The target is a eukaryotic protein tyrosine phosphatase, and the binder is a nanobody. The site combines the target's largely hydrophobic N-terminal stretch, a nearby helix, and loops bearing several polar side chains.

Target sequence: MSYFIPPVNYGMIEEDLYRSGQPNELNFPFLERLNLRTIIYLALEEPNPQFQSFVEEQDIQLVFLGGNTRMESRRKSWEPLSEETVLAALDIILDRANYPLYITCHLGRDRTGAVVGCLRKIQGWHLSSIFEEYRRFAGSKVRLQNEQFIELFDTDLVTIPVNPPSWLRKHL

Starting nanobody: QLQLVESGGGLVQAGGSLRLSCTASGSTALWGWFRQGPGKEREFVAVINVENGNTYYVDSVKGRFTISRDNAKNTLYLQMNSLKSEDTAVYYCAAVSEDNGDHFYWGKGTRVTVSS

Co-folded model of the target and the binder:
């Protein structure tokens, strides 16, 4: 109505596909307007109780990938996710049934940035454009580890499902 | 942890103006003002997104209040004009730190009383 405040580091990746740092209660009215189906949650720590209540109340599917396994829970928040975890996130992103879709981590920089960078490789973006986008969202906290992860990510490991998002067909 | 210190509260007549200040001990990502009137829950007043400069206001203060900041002093301001009795409240500075997006840090508050 009178205020819809986006989460920190908010951006639109593609139609009905969004990214940001971890939402808080001030941001919930903004998220409601997006009519989200799925949130991919990449932060190391489990979502806080207010966020879990919001997700349940809105009937949103929350997919916790950031600290959900022993391997991922031992990583630092700025370290790249494992390739297995990035592939799991991409499987969700490439399936139209999960839309509208939101990707978040702690600050929307490192983990979110790595996943989006790998998505841009699948879309056929030049690496310079991918790094420009990554750096724009990472701000003062650009990390070579994330850029190297994106550069070395093998898109041949990715399976495109039968019903991908419409924006993906434009690049195939 | 991020520390926020407010100042500038006081007693002012209806129609008057007042400027609140808030200094922060560290980097902020969202930074703003909330208020709690007598017998009421704390409500959003104004916030600025530090990265892009976008400002947001509750409808009841639009056109009367202006949020701004001084980057060099790491200080947030709330210029309150055309004050009304219903603006009487304890005003809290609040911020989301650049390092922790899900947590608001709060000041102790500064009281604003608007008399008729």
């Amino acid at each position: 109505m009178s205020y819809f405040i986006p989460p920190v580091n908010y951006g639109m990746i593609e139609e009905d596909l969004y990214r940001s740092g971890q939402p808080n209660e001030l941001n919930f009215p903004f998220l409601e307007r997006l009519n989200l189906r799925t949130i991919i949650y990449l932060a190391l720590e489990e979502p806080n109780p207010q966020f879990q209540s919001f997700v349940e109340e809105q009937d949103i599917q929350l997919v916790f990938l950031g600290g959900n396994t022993r391997m991922e829970s031992r990583r630092k928040s700025w370290e790249p996710l494992s390739e297995e975890t990035v592939l799991a996130a991409l499987d969700i992103i490439l399936d139209r049934a999960n839309y509208p879709l939101y990707i978040t981590c702690h600050l929307g920089r490192d983990r979110t940035g790595a996943v989006v960078g790998c998505l841009r490789k699948i879309q056929g973006w030049h690496l310079s454009s991918i790094f420009e986008e990554y750096r724009r969202f990472a701000g003062s906290k650009v990390r070579l580890q994330n850029e190297q992860f994106i550069e070395l990510f093998d898109t041949d490991l990715v399976t495109i499902p039968v019903n991908p998002p419409s924006w993906l067909r434009k690049h195939l | 942890q991020l520390q926020l210190v407010e100042s500038g509260g006081g007693l002012v007549q209806a129609g008057g103006s007042l400027r609140l200040s808030c200094t922060a001990s560290g980097s902020t990502a969202l930074w703003g003002w909330f208020r709690q009137g007598p017998g009421k829950e704390r409500e959003f007043v104004a916030v600025i997104n530090v990265e892009n400069g976008n400002t947001y206001y509750v409808d009841s203060v639009k056109g009367r209040f202006t949020i701004s900041r001084d980057n060099a002093k790491n200080t947030l301001y709330l210029q309150m004009n055309s004050l009304k009795s219903e603006d009487t409240a304890v005003y809290y500075c609040a911020a989301v730190s650049e390092d922790n997006g899900d947590h608001f840090y709060w000041g102790k508050g500064t009281r604003v009383t608007v008399s008729s």

Every structure and outcome here is computed, and none has been measured. Residues are numbered sequentially along each chain, without an antibody numbering scheme.

At the start, the binder's Ala29, Leu30, Phe34, Phe44, Val47, Tyr56 and Phe104 cover a nonpolar patch formed by target Tyr3, Ile5, Pro6, Val8 and Leu26. Its third hypervariable loop, CDR3, also reaches target Gln22, Asn24, His106, Arg109 and Lys141. Each candidate is made from the incumbent, the best design so far, and its mutations are kept only if it outranks that design.

Candidate 1 combines Tyr56→Met, just past CDR2, with Phe104→Leu in CDR3, and the modelled interface deteriorates. In the incumbent, Tyr56 lies against target Ile5 and Pro6, and Phe104 against target Leu26. The variant has no reliable pose, so its contacts cannot tell us which mutation is responsible.

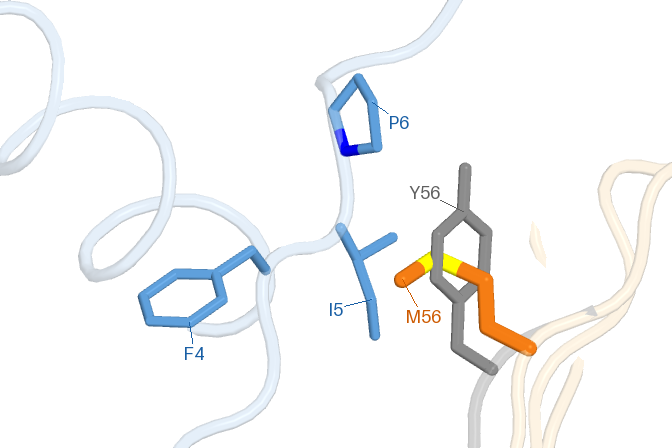
Tyr56→Met beside target Phe4, Ile5 and Pro6, with the old side chain in gray, the new one in orange and target residues in blue. In every panel, a dashed line is a polar contact in that particular model; the description keeps to bonds found in a majority of the models.

Candidate 2 carries Glu51→Lys and Tyr56→Val, and computed binding holds about level. Valine keeps the contact with target Ile5 but lets go of Pro6. In CDR2, Glu51 only grazes target Asn9, and the lysine only grazes target Arg136. Both changes may be harmless, or one may offset the other.

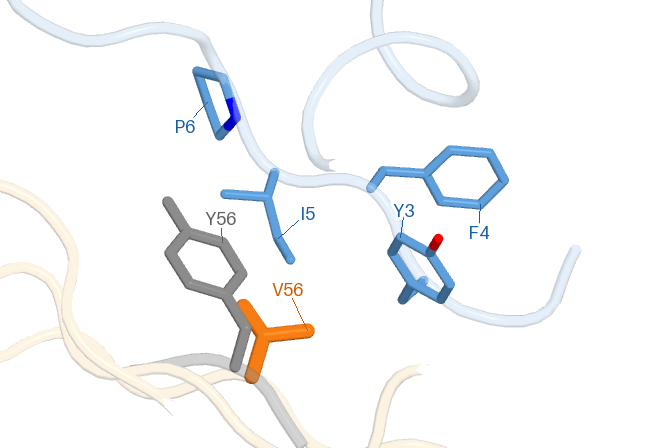
Tyr56→Val with target Tyr3, Phe4, Ile5 and Pro6.

With Tyr56→Leu alone, candidate 3 is less likely to bind, by the model. The ring that covers target Ile5 and Pro6 is gone, and the binder can no longer be placed with confidence. Aromatic rings often stack well on proline, which may matter here, although the valine variant shows that a ring is not always required.

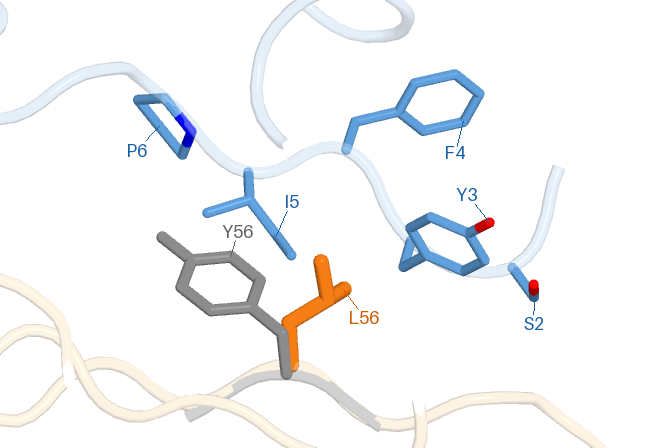
Tyr56→Leu, laid onto the incumbent's pose, near target Tyr3, Phe4, Ile5 and Pro6.

Candidate 4 makes Glu98→Val and Asn100→Glu in CDR3, leaving the modelled interface about as good as before. Glu98 lies against target Arg109 and forms a salt bridge with it, whereas valine merely brushes target Leu107. Position 100 stays at the fringe of target His106 and Leu107. The salt bridge seems dispensable here, perhaps because water competes for exposed charges.

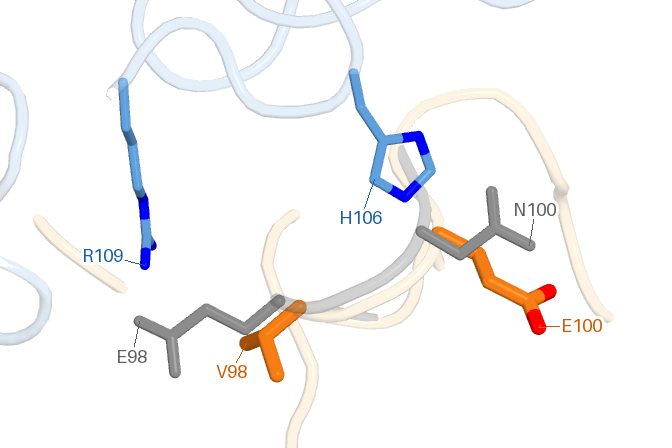
Glu98→Val and Asn100→Glu with target His106 and Arg109.

Asn100→Leu, candidate 5, makes little difference to computed binding. The residue goes from skimming target His106 and Leu107 to a backbone hydrogen bond with His106, while binder Asp102 loses its packing against target Gln22. The gain and loss may cancel.

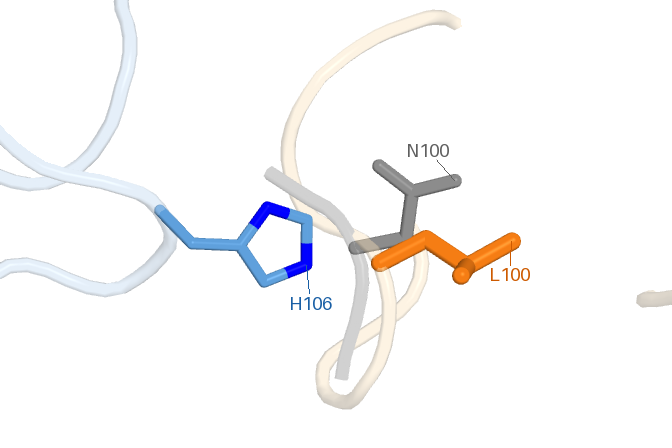
Asn100→Leu next to target His106.

Candidate 6 pairs Asn100→Asp with His103→Tyr, and computed binding goes down. In the incumbent, Asn100 is peripheral and His103 has no consistent contact with the target. The variant yields no dependable pose, and the contacts do not explain why.

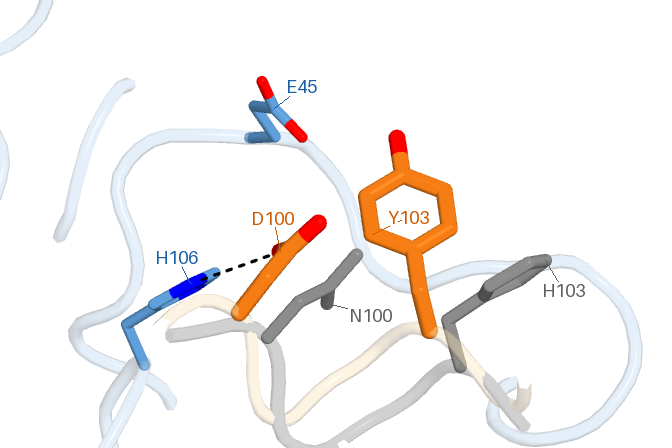
Asn100→Asp and His103→Tyr with target Glu45 and His106.

Val47→Met and Glu98→Gln give candidate 7, which is about as likely to bind as the incumbent, by the model. At the base of CDR2, methionine meets target Ile5 and Leu26 just as valine does, suggesting room for a longer nonpolar chain. Gln98 gives up the salt bridge to target Arg109, but binder Glu51 now forms one with that arginine.

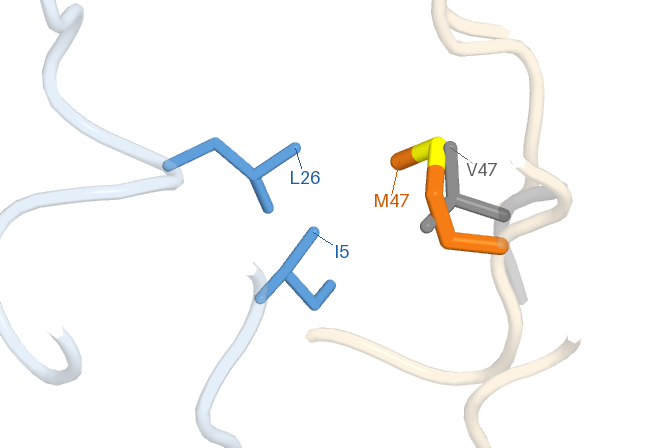
Val47→Met with target Ile5 and Leu26.

In candidate 8, Glu51→Asp comes with Tyr56→Ser, and the modelled interface deteriorates. No trustworthy pose emerges. Small, polar serine is poorly suited to replace tyrosine over target Ile5 and Pro6, but shortening the acid near target Asn9 could also contribute.

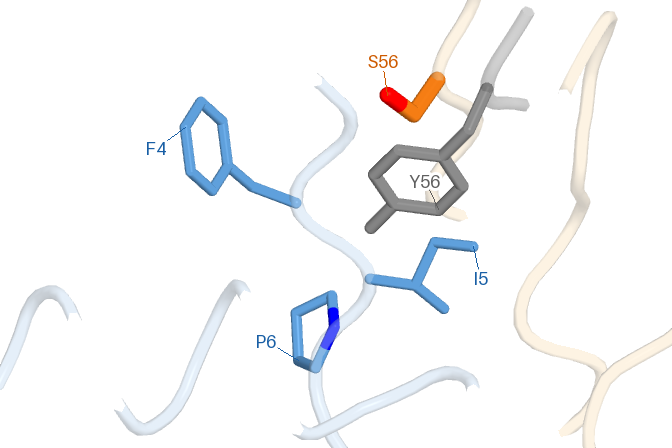
Tyr56→Ser beside target Phe4, Ile5 and Pro6.

Candidate 9 has Ala29→Met in CDR1 along with Glu98→Gln, and computed binding hardly moves. Methionine rests on target Val8, as alanine does. Glutamine again trades the salt bridge for glancing contact with target Leu107 and Arg109, so any gain from the larger residue 29 could be masked.

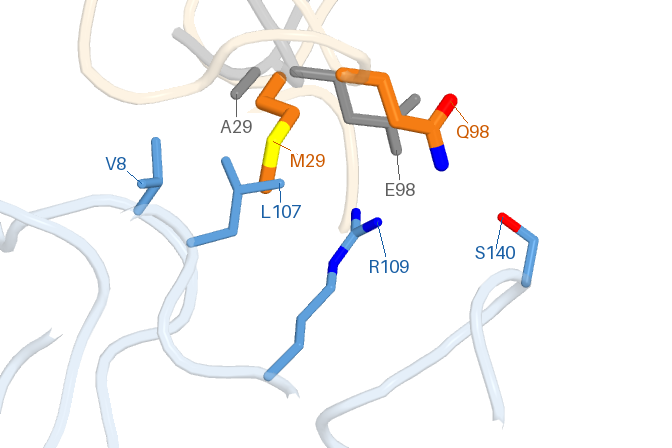
Ala29→Met and Glu98→Gln with target Val8, Leu107, Arg109 and Ser140.

Glu51→Asn by itself makes candidate 10 less likely to bind, by the model. The glutamate scarcely reaches target Asn9, yet the asparagine variant has no convincing placement. Contacts do not account for this, and loss of negative charge is an incomplete explanation, since lysine is tolerated here in candidate 2.

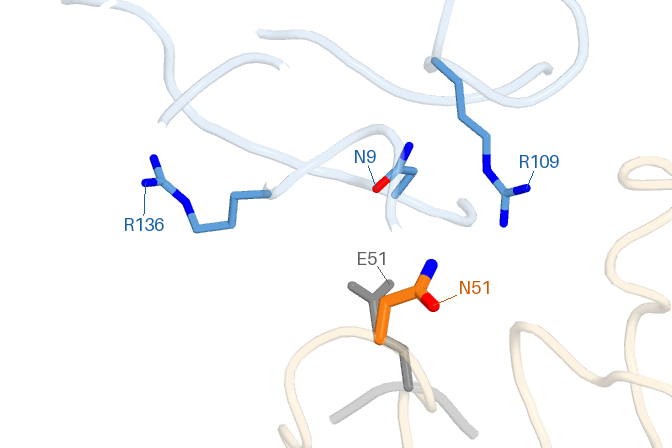
Glu51→Asn near target Asn9, Arg109 and Arg136.

Candidate 11 is Asp99→Glu, and the modelled interface neither improves nor deteriorates appreciably. Aspartate has a backbone hydrogen bond to target His106 and a salt bridge to target Lys141, while the longer glutamate keeps only a faint touch on His106. Once more, a charge pair appears to count for little.

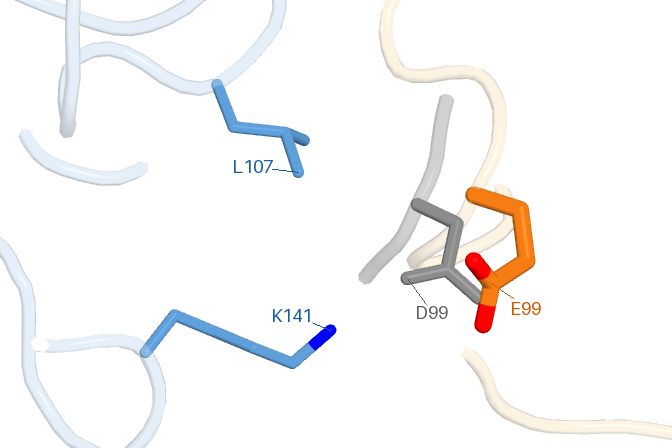
Asp99→Glu with target Leu107 and Lys141.

Candidate 12 joins Glu98→Lys to Phe104→Leu, and computed binding goes up, making it the incumbent. Lysine loses the salt bridge to target Arg109 and only brushes target Leu107. Leu104 keeps phenylalanine's contact with target Leu26 and adds Glu25, while binder Leu30 now reaches Leu26 too. A closer fit against this target helix is a plausible cause. Neither mutation is tested alone, however, and Phe104→Leu also appears in the poorer candidate 1.

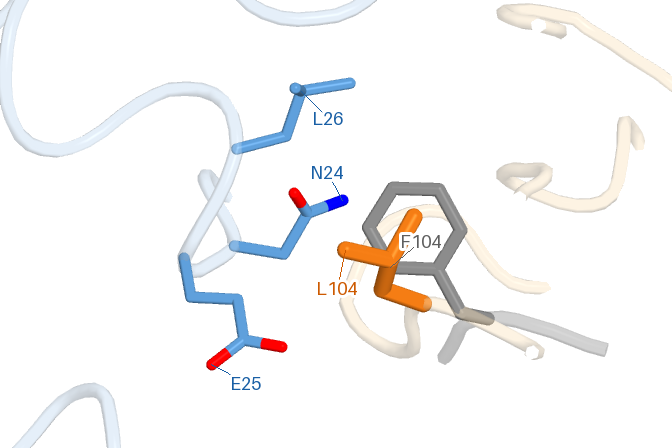
Phe104→Leu beside target Asn24, Glu25 and Leu26.

With Leu30→His in candidate 13, the modelled interface deteriorates. Histidine touches the same target residues as leucine: Ile5, Val8 and Leu26. Elsewhere, binder Leu104 loses target Leu26, and binder Asn100 loses a hydrogen bond that it makes to target His106 in the incumbent. A polar ring probably fits this hydrophobic cluster badly and disturbs the neighbouring loop.

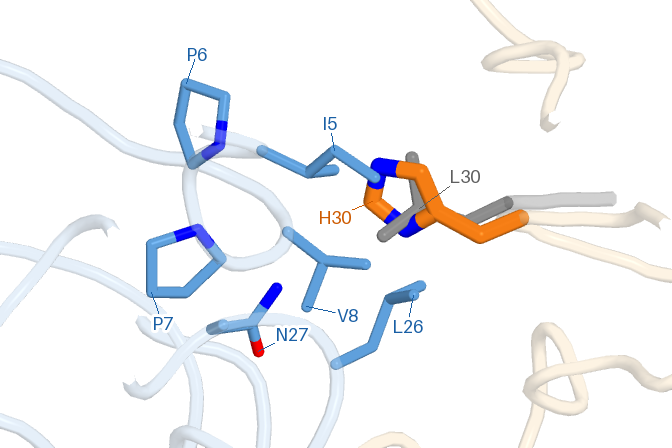
Leu30→His among target Ile5, Pro6, Val8, Leu26 and Asn27.

Candidate 14, Asp102→Gly, is more likely to bind, by the model, and takes over as incumbent. Removing the side chain ends its packing against target Gln22, but the incumbent's backbone hydrogen bond to target Asn48 survives, and binder Asn100 settles against target His106. Glycine allows backbone angles that other residues disfavor, which may help CDR3 seat itself. Shedding a charge at the interface may also help.

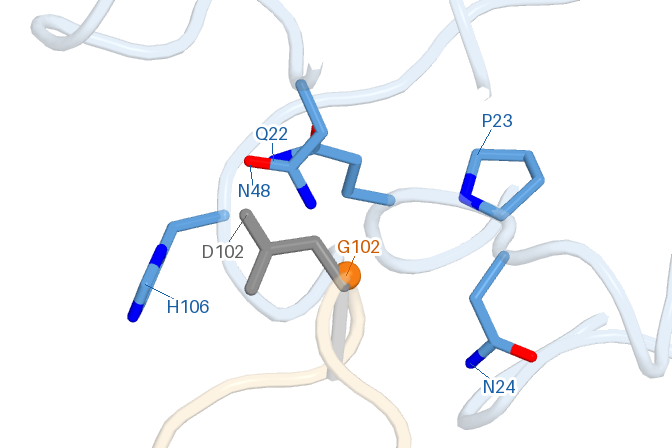
Asp102→Gly with target Gln22, Asn24, Asn48 and His106.

Gly101→Pro follows in candidate 15, and the modelled interface improves, so the proline is kept. The backbone hydrogen bond to target Asn24 remains, and the ring adds packing against target His106 and Leu107, although binder Asn100 eases away from His106. Proline offers nonpolar surface that glycine lacks, and it may also stiffen the loop in a suitable shape.

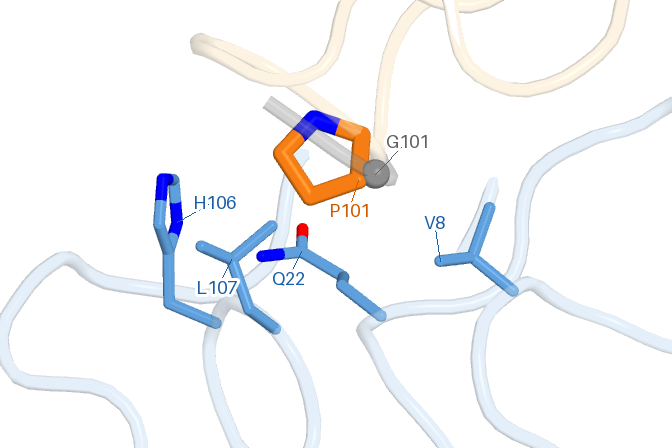
Gly101→Pro with target Val8, Gln22, His106 and Leu107.

Candidate 16 introduces Asn100→Asp and His103→Arg, and computed binding stays much the same. Residue 100 still just skirts target His106, while arginine adds a light touch on target Asn48 to the one histidine has on Asn24. A new hydrogen bond between the backbones of binder Gly102 and target Gln22 brings no evident benefit. Tolerance of Asp100 here hints that Tyr103 is the problem in candidate 6, though the loop has since changed.

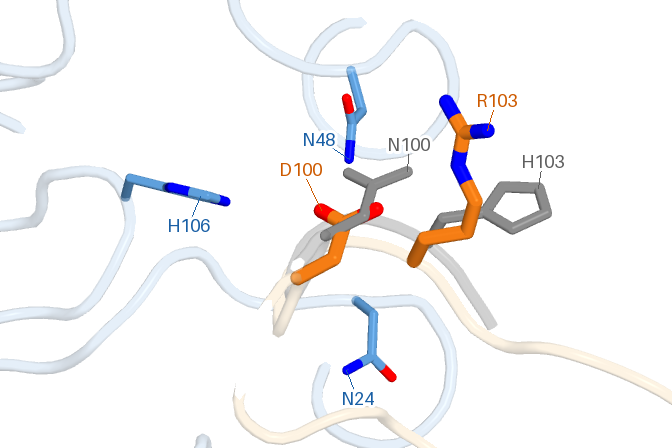
His103→Arg and Asn100→Asp near target Asn24, Asn48 and His106.

Candidate 17 combines Ala29→Leu with Lys98→Glu, and computed binding goes up, so both are kept. Leucine presents a larger nonpolar surface to target Val8. Where lysine only skims target His106 and Leu107, the restored glutamate makes a backbone hydrogen bond to His106, lies against Leu107 and pairs with Arg109. An acid should suit that arginine better than another positive charge does, but earlier candidates lose the bridge without a net penalty, and the credit cannot be divided between these mutations.

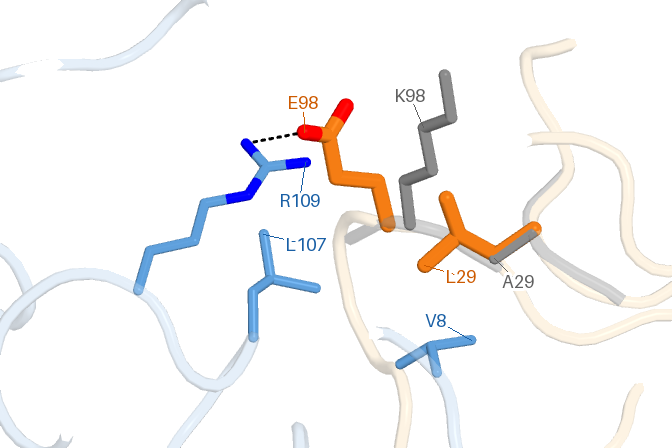
Lys98→Glu and Ala29→Leu with target Val8, Leu107 and Arg109.

Candidate 17 is the best design overall, with a confidently predicted interface that ranks far above the start. It differs from the starting nanobody by Ala29→Leu, Gly101→Pro, Asp102→Gly and Phe104→Leu.

Final nanobody: QLQLVESGGGLVQAGGSLRLSCTASGSTLLWGWFRQGPGKEREFVAVINVENGNTYYVDSVKGRFTISRDNAKNTLYLQMNSLKSEDTAVYYCAAVSEDNPGHLYWGKGTRVTVSS

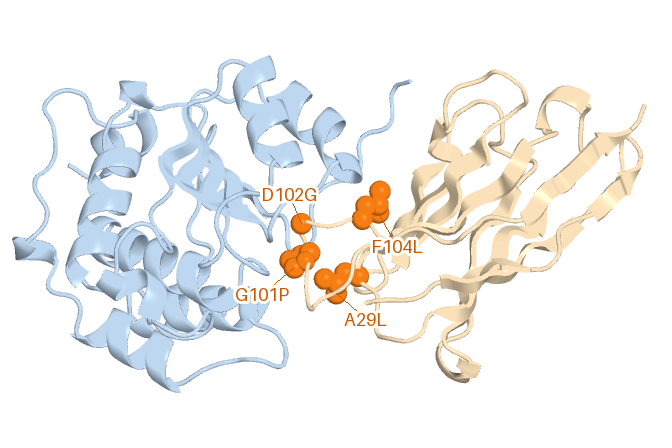
The whole final complex, with the target in pale blue, the binder in pale orange and side chains that differ from the start as orange spheres.

The predictions favor a binder that covers target Tyr3, Ile5, Pro6, Val8 and Leu26 with nonpolar side chains. In the best design, these are leucines at 29, 30 and 104, together with Phe34, Phe44, Val47 and Tyr56, although the two phenylalanines are never varied. In CDR3, the model favors proline at 101 against target His106 and Leu107, followed by glycine at 102, with backbone hydrogen bonds tying the loop to target Asn24, Asn48 and His106. Glutamate at 98 complements target Arg109, but binder positions 98 to 100 accept varied side chains, and their salt bridges appear optional.

The changes to avoid, by the model, are histidine at binder position 30, leucine at 56 and asparagine at 51. Methionine or serine at 56, aspartate at 51 and tyrosine at 103 also deserve caution, though each is seen only alongside another mutation.